# Minibinder variants against the bacterial signal transduction protein TRAP

The starting design was a 94-residue minibinder that laid its sheet across a helical patch of TRAP and paired, backbone to backbone, with a neighbouring target strand. All structures, and all judgements of whether binding rose, fell or held, were computed rather than measured.

Target sequence: MSLTVNLYYTGKNGSAKRFIEAMINEGIVARIKAQPGNLKYDYFLSYEDPETVLLIDSWINQEALDKHHASDMMKEIAALRDKYDLHMKMERYKEDNGSHNDDHFLRK

Starting binder sequence: MKRTRTIYRNGHEAEVEFDEDGEFLTVRFRGFAVYAYKAPGPNGKPPFSVELFPIDDRFAVFEQPGIKVPTEDVDKVAEVILDAVDEAVEEAER

Co-folded model of the target and the binder:
């Protein structure tokens, strides 16, 4: 069962945007997207709050996400988070169970 | 090489893993996967930053408490983590 975590990073003085730039420029985003089971790892800027950014972080299951969180890459990410002094809030979503029951809506 | 321990607290099992450098801890406890990183900032910040990741549907919305642990003793860091998870679970069960 797939899951998606929305991660809201809030900084100050533009630090959340600089965090995104570092994540991209240091190749961390590309490495995450290459990990087995990653379905999405996309950053968005909040239009209404320029100090907040959103990460949409989707994985094929909890096991894949757990392996990501246990990887050495997380030390690099944590160092960047500390460097840019970000506060993090998360929202966790699982695949809608109706998706499993909606096969009659799919064209085959 | 990594060192692992099992800790029992309040009838629940915690699985704790330390890296050989003492710079990274992983704790799985009561619906959380928790990670602690020893990466002190240039301003003498506390040695460990702690991030709690829910792996249980009870915690669909979760705000990081922003825990910093001012010690290099990884066993004490693990204890702070278990306390933080217990508090988060107790708040969710109120």
């Amino acid at each position: 069962m797939s899951l998606t975590v929305n991660l809201y990073y809030t900084g100050k003085n533009g630090s959340a945007k600089r965090f995104i730039e570092a994540m991209i420029n240091e190749g961390i985003v590309a490495r995450i997207k290459a990990q087995p089971g990653n379905l999405k790892y996309d950053y968005f800027l909040s239009y209404e709050d320029p100090e907040t950014v959103l990460l949409i972080d989707s994985w094929i299951n909890q096991e894949a996400l757990d392996k990501h969180h246990a990887s050495d890459m997380m030390k690099e990410i944590a160092a960047l988070r500390d460097k840019y002094d970000l506060h993090m809030k998360m929202e966790r979503y699982k695949e809608d169970n109706g998706s499993h029951n909606d096969d009659h809506f799919l064209r085959k | 090489m990594k060192r692992t321990r099992t800790i029992y607290r309040n009838g629940h099992e915690a699985e704790v893993e330390f890296d050989e450098d003492g710079e990274f801890l992983t704790v799985r406890f009561r619906g959380f996967a928790v990670y602690a990183y020893k990466a002190p900032g240039p301003n003498g910040k506390p040695p460990f930053s702690v991030e709690l990741f829910p792996i249980d549907d009870r915690f669909a919305v979760f705000e990081q408490p922003g825990i910093k642990v001012p010690t290099e003793d990884v066993d004490k860091v693990a204890e702070v983590i278990l306390d933080a998870v217990d508090e988060a679970v107790e708040e969710a069960e109120r």

Binder Ala60, Phe62 and Gln64 made the backbone pairing, with target Arg92, Met90 and Met88 respectively. The binder's aromatic Phe24, Tyr35, Tyr37 and Phe53 rested on the helical patch, and its Glu51, Asp57 and Lys68 formed salt bridges. Each variant was built on the best design so far, called the current lead, and compared with it.

Variant 1. Gln64→Ile changed a binder loop residue that lay against target Met88 and shared a backbone hydrogen bond with it. The variant was predicted to bind far less tightly than the starting design, which stayed the lead. No reliable pose emerged. A side chain branched so near the backbone may have disturbed this end of the pairing.

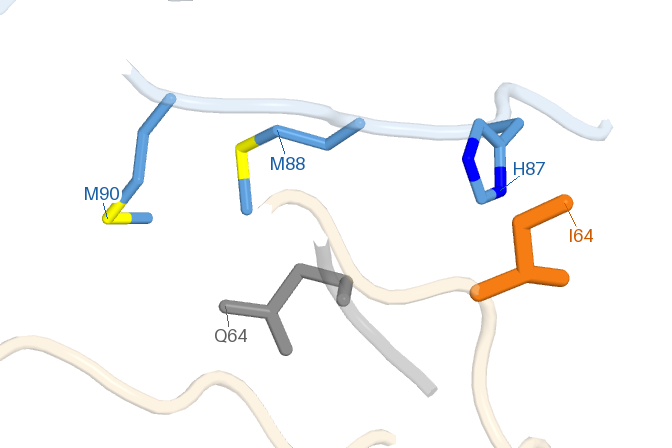
Binder Gln64→Ile overlaid on the earlier pose, with the old side chain gray, the new one orange, and target His87, Met88 and Met90 blue. In every panel, a dashed line is a polar contact in that particular model; the text follows the consensus of the predictions, so the two can differ.

Variant 2. Tyr37→Asn replaced a ring on binder strand 4 that touched target Met74 and Ala78. Much looser binding was predicted, and the mutation was dropped. The binder could not be placed with confidence. Short, polar asparagine probably could not cover the nonpolar surface beneath the ring.

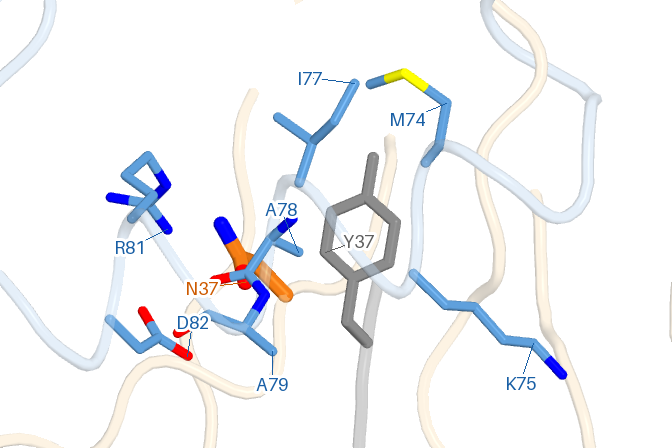
Binder Tyr37→Asn overlaid on the earlier pose, near target Met74, Lys75 and Ala78.

Variant 3. Ala60→Met lengthened the binder loop residue whose backbone bonded to that of target Arg92. Introducing it lowered the predicted affinity, so alanine stayed. The pose was uncertain, but a long side chain may have been hard to fit where the backbones met.

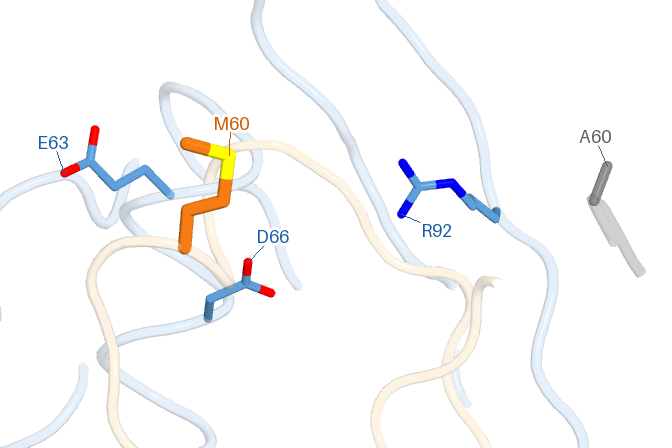
Binder Ala60→Met overlaid on the earlier pose, near target Glu63, Asp66 and Arg92.

Variant 4. Ala39→Leu enlarged a binder loop residue that only grazed target Asp82. In the predictions it appeared to boost binding, and it became the current lead. Leu39 lay against target Ala78 and Asp82, probably filling space that alanine had left open. Two contacts lapsed elsewhere: binder Phe24 with target Lys75, and binder Glu63 with target Lys89.

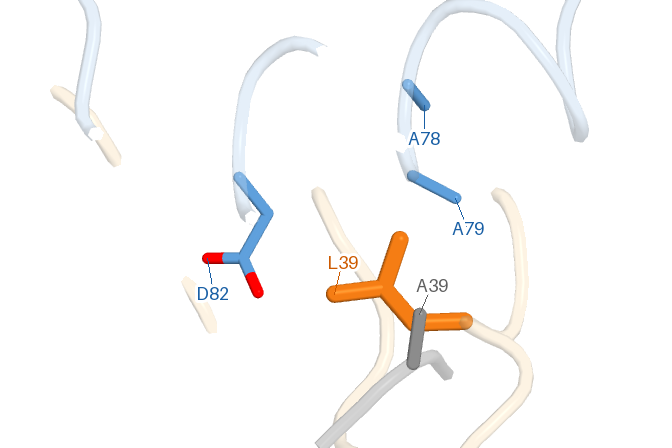
Binder Ala39→Leu with target Ala78, Ala79 and Asp82.

Variant 5. Glu51→Met removed the charge on binder strand 5 that paired with target Arg81. This variant was computed to bind far less tightly than the current lead and was set aside. It had no dependable pose. Loss of the salt bridge, which neutral methionine could not make, was the likely cause.

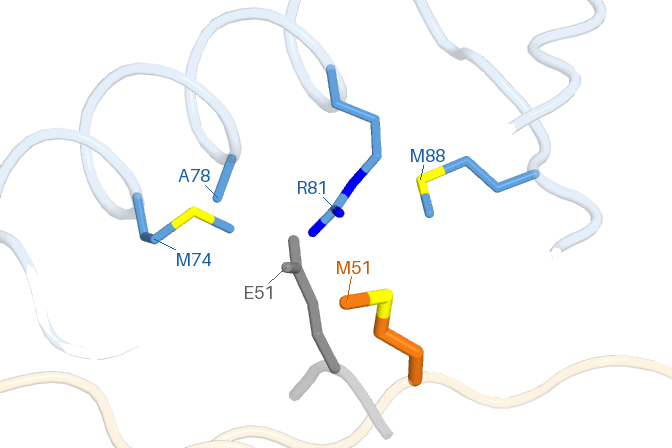
Binder Glu51→Met with target Met74, Ala78, Arg81 and Met88.

Variant 6. Leu52→Trp put a large ring on binder strand 5, where leucine had only brushed target Met90. The modelled result was much looser binding, and leucine was retained. With no trustworthy pose, contacts could not explain this, though tryptophan may have crowded the binder's own fold.

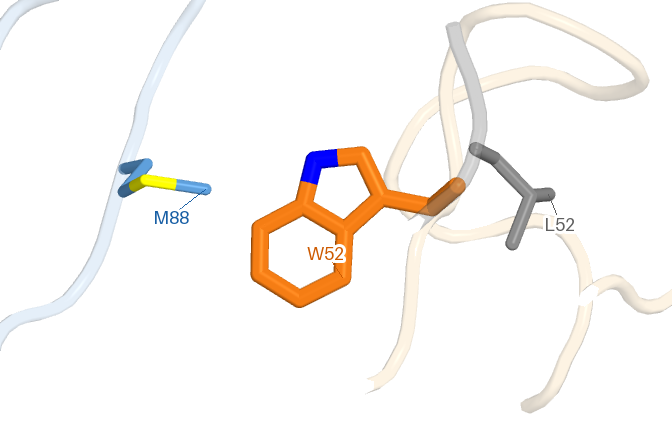
Binder Leu52→Trp with target Met88.

Variant 7. Ala60→Ile and Glu63→Gln came together. Binder Ala60 had paired with the backbone of target Arg92, while Glu63, on binder strand 6, had touched and hydrogen-bonded to target His87. The pair sharply lowered the predicted affinity, and neither was kept. No clear pose resulted. Bulk at position 60, lost charge at 63, or both could have been responsible.

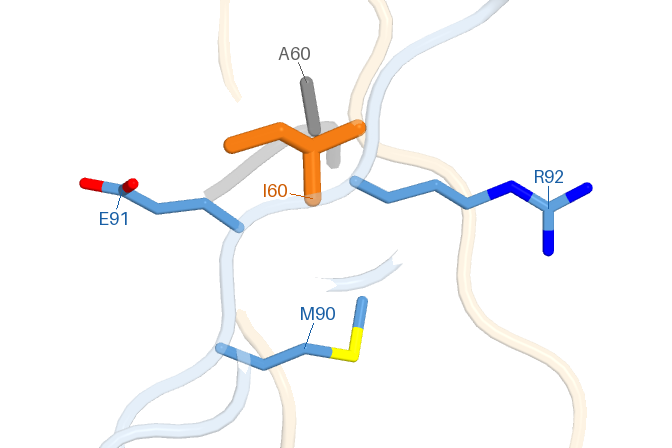
Binder Ala60→Ile with target Met90, Glu91 and Arg92.

Variant 8. Phe24→Ile, on binder strand 3, was combined with Ile55→Leu, in a loop. In the current lead, Phe24 touched target Ala70 and Ile55 touched target Gln62. Together the mutations appeared to strengthen predicted binding greatly, and both were carried forward. Ile24 now rested on target Lys75, and Leu55 still met Gln62. Binder Phe62 gained packing against target Met90, although binder Asp19 came near the like charge of target Asp72. Isoleucine may have suited the lysine's hydrocarbon stem, but this variant alone could not divide the credit.

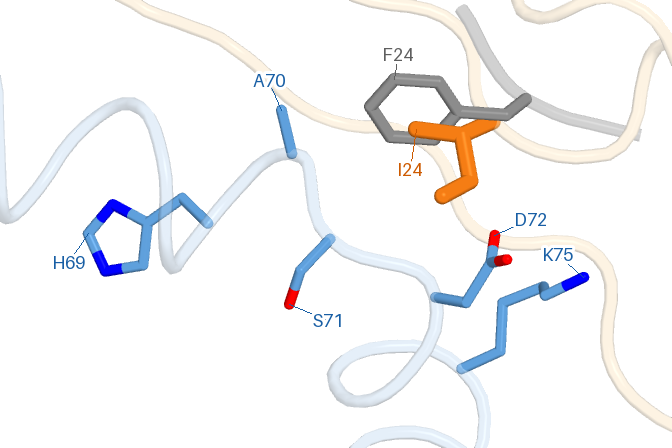
Binder Phe24→Ile with target Ala70, Asp72 and Lys75.

Variant 9. Leu55→Ile restored the original binder residue beside target Gln62. The variant was predicted to bind about as tightly as the current lead, which kept its leucine. Isoleucine made the same contact. Since either isomer served, the previous gain most likely came from Phe24→Ile.

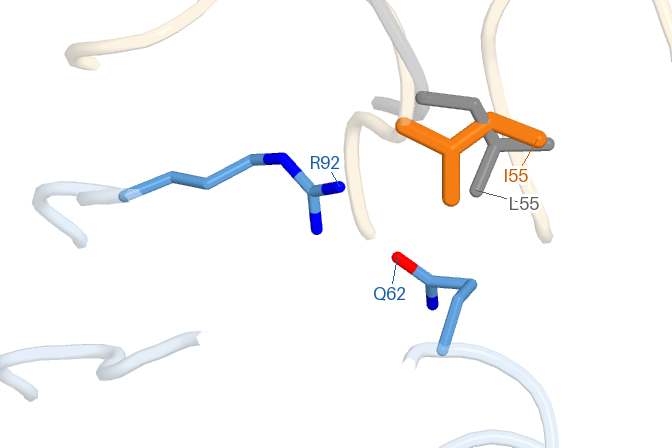
Binder Leu55→Ile with target Gln62 and Arg92.

Variant 10. Ile24→Arg placed a positive charge at the binder position lying against target Lys75. Far looser binding followed in the prediction, so isoleucine stayed. Arg24 instead touched target Ala70 and hydrogen-bonded to its backbone, while binder Tyr35 lost contact with that alanine. The new bond apparently did not repay the lost packing, and repulsion from Lys75 may have added to the cost.

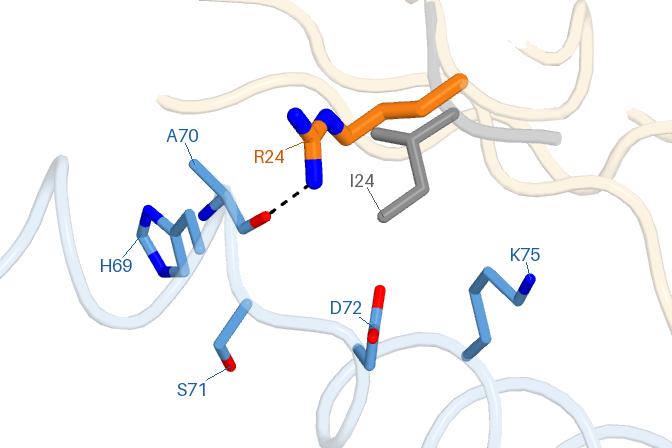
Binder Ile24→Arg with target Ala70, Asp72 and Lys75.

Variant 11. Lys38→Leu altered a residue on binder strand 4 that had only marginal contact with target Lys75. It greatly reduced the computed affinity and was not kept. The binder's placement was uncertain, and so faint an original contact did not explain the loss.

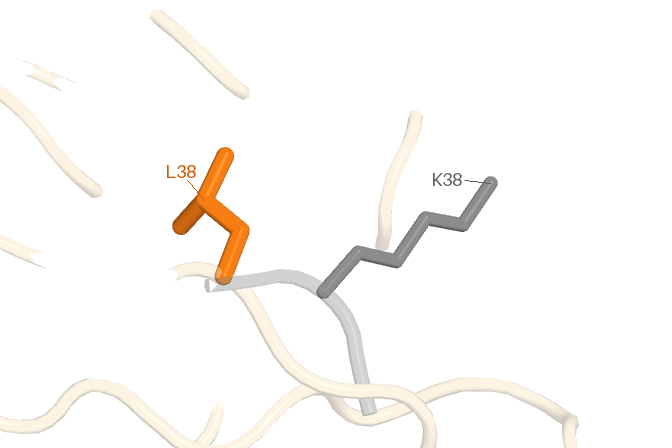
Binder Lys38→Leu overlaid on the earlier pose, with no target residue close enough to draw.

Variant 12. Pro54→Asp and Phe62→Tyr changed binder strands 5 and 6. Both old residues lay against target Met90, and Phe62 also bonded to its backbone. As modelled, the pair appeared to compromise binding severely, and both were dropped. Tyr62 kept the old contacts, but Asp54 left Met90 and scarcely reached target Arg92. Binder Tyr35 traded target Ala70 for a hydrogen bond to target Asp66, binder Leu55 lost target Gln62, and binder Val61 met target Glu91. Reduced nonpolar cover of Met90 was a plausible cause, though neither mutation was tested alone.

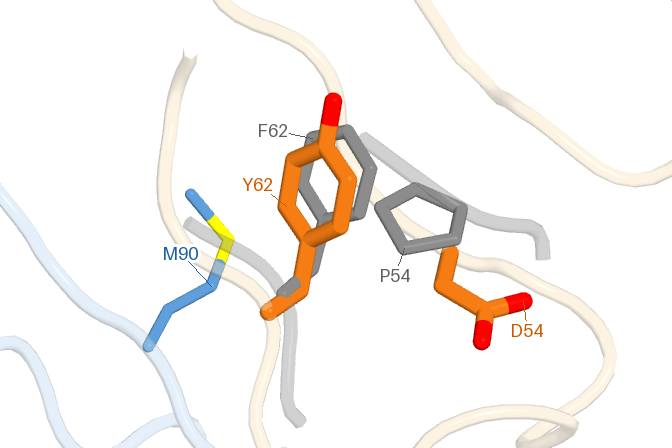
Binder Pro54→Asp and Phe62→Tyr with target Met90.

Variant 13. Gly66→Lys added a side chain at a binder loop position with no lasting target contact. This variant was expected to bind about as tightly as the current lead and did not replace it. Lys66 found no steady partner either, which probably explained the tolerance. Binder Val61 gained contact with target Glu91, while binder Lys68 lost its salt bridge to target Asp82.

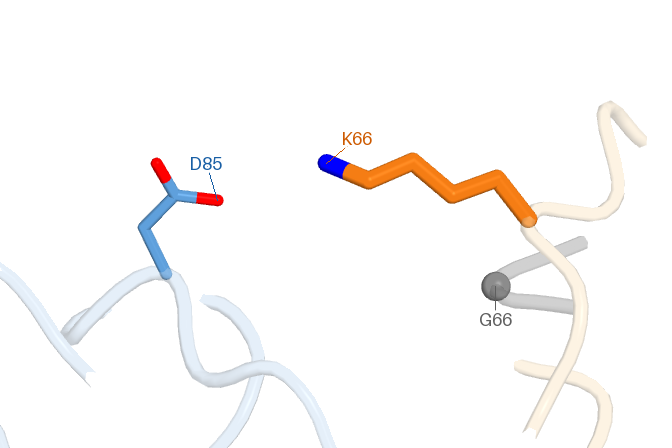
Binder Gly66→Lys with target Asp85.

Variant 14. Ala60→Ser added a hydroxyl to the binder residue paired with target Arg92. Predicted binding held steady, and the current lead kept alanine. The backbone bond survived, and binder Glu51 picked up a contact with target Met88. Set beside the methionine result, this suggested that small size mattered more here than polarity.

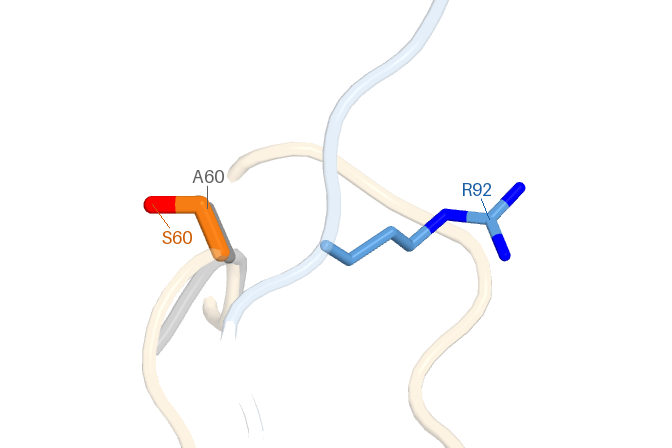
Binder Ala60→Ser with target Arg92.

Variant 15. Gly22→Thr changed another binder loop glycine that lacked a consistent target contact. Introducing it raised the predicted affinity, and the variant became the current lead. Thr22 settled against target Asp72, and its backbone hydrogen-bonded to target Lys75. Binder Asp19 no longer sat near Asp72, while binder Glu23 lost a salt bridge to Lys75. The new contacts and eased repulsion probably outweighed that loss.

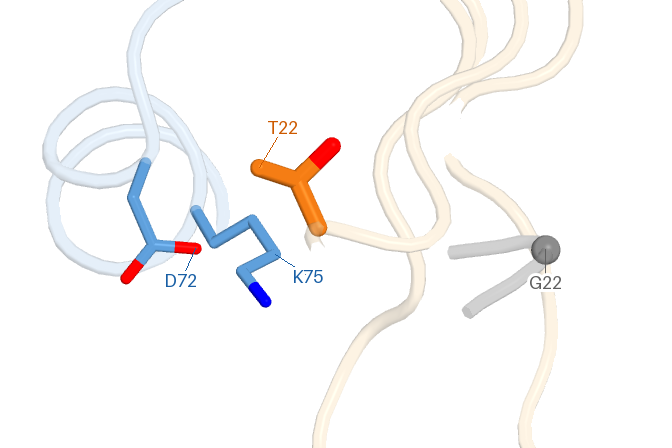
Binder Gly22→Thr with target Asp72 and Lys75, the old binder overlaid on the new pose.

Variant 16. Leu55→Lys and Asp57→His changed a binder loop in which Leu55 touched target Gln62 and Asp57 formed a salt bridge with target Lys94. The pair appeared to weaken computed binding greatly, and the current lead stood. No convincing pose was found. A more positive loop may have been unwelcome near target Arg92 and Lys94, but the two effects could not be separated.

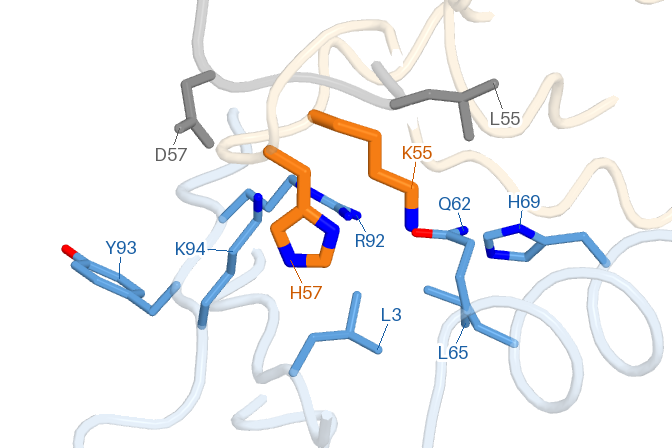
Binder Leu55→Lys and Asp57→His overlaid on the earlier pose, near target Gln62, Arg92 and Lys94.

The best design overall was variant 15, carrying Gly22→Thr, Phe24→Ile, Ala39→Leu and Ile55→Leu. It was predicted to bind far better than the starting design, with a confidently modelled interface.

Final binder sequence: MKRTRTIYRNGHEAEVEFDEDTEILTVRFRGFAVYAYKLPGPNGKPPFSVELFPLDDRFAVFEQPGIKVPTEDVDKVAEVILDAVDEAVEEAER

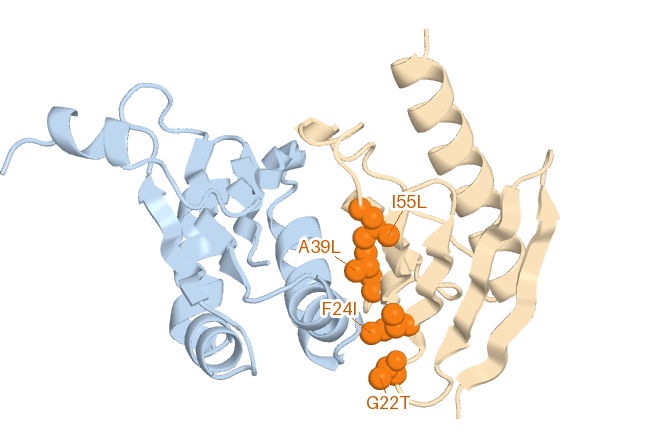
The whole final complex, with the target pale blue, the binder pale orange, and side chains that differ from the start as orange spheres.

Against TRAP, the predictions favored a binder that paired with the target strand and fitted closely over the helical patch. Binder positions 60, 62 and 64 carried the pairing, with a small alanine or serine at 60 and glutamine preferred to isoleucine at 64, while binder Phe53, Pro54 and Phe62 covered target Met90. The gains came along target Asp72 to Asp82, from threonine at binder position 22 and medium-sized aliphatic side chains at 24 and 39, alongside the ring of Tyr37. An acid at binder 51 was favored opposite target Arg81, and the best design kept another at 57 opposite target Lys94. Leucine or isoleucine served at binder 55, and 66 tolerated lysine.

On the binder, the predictions argued against arginine at 24, a short polar residue at 37, loss of the charge at 51 and bulk at 60. Aspartate at 54 and a more positive loop at 55 and 57 were suspect, though seen only in paired mutations. Leucine at 38 and tryptophan at 52 were also strongly disfavored, so slight contact with the target did not make a position safe to change.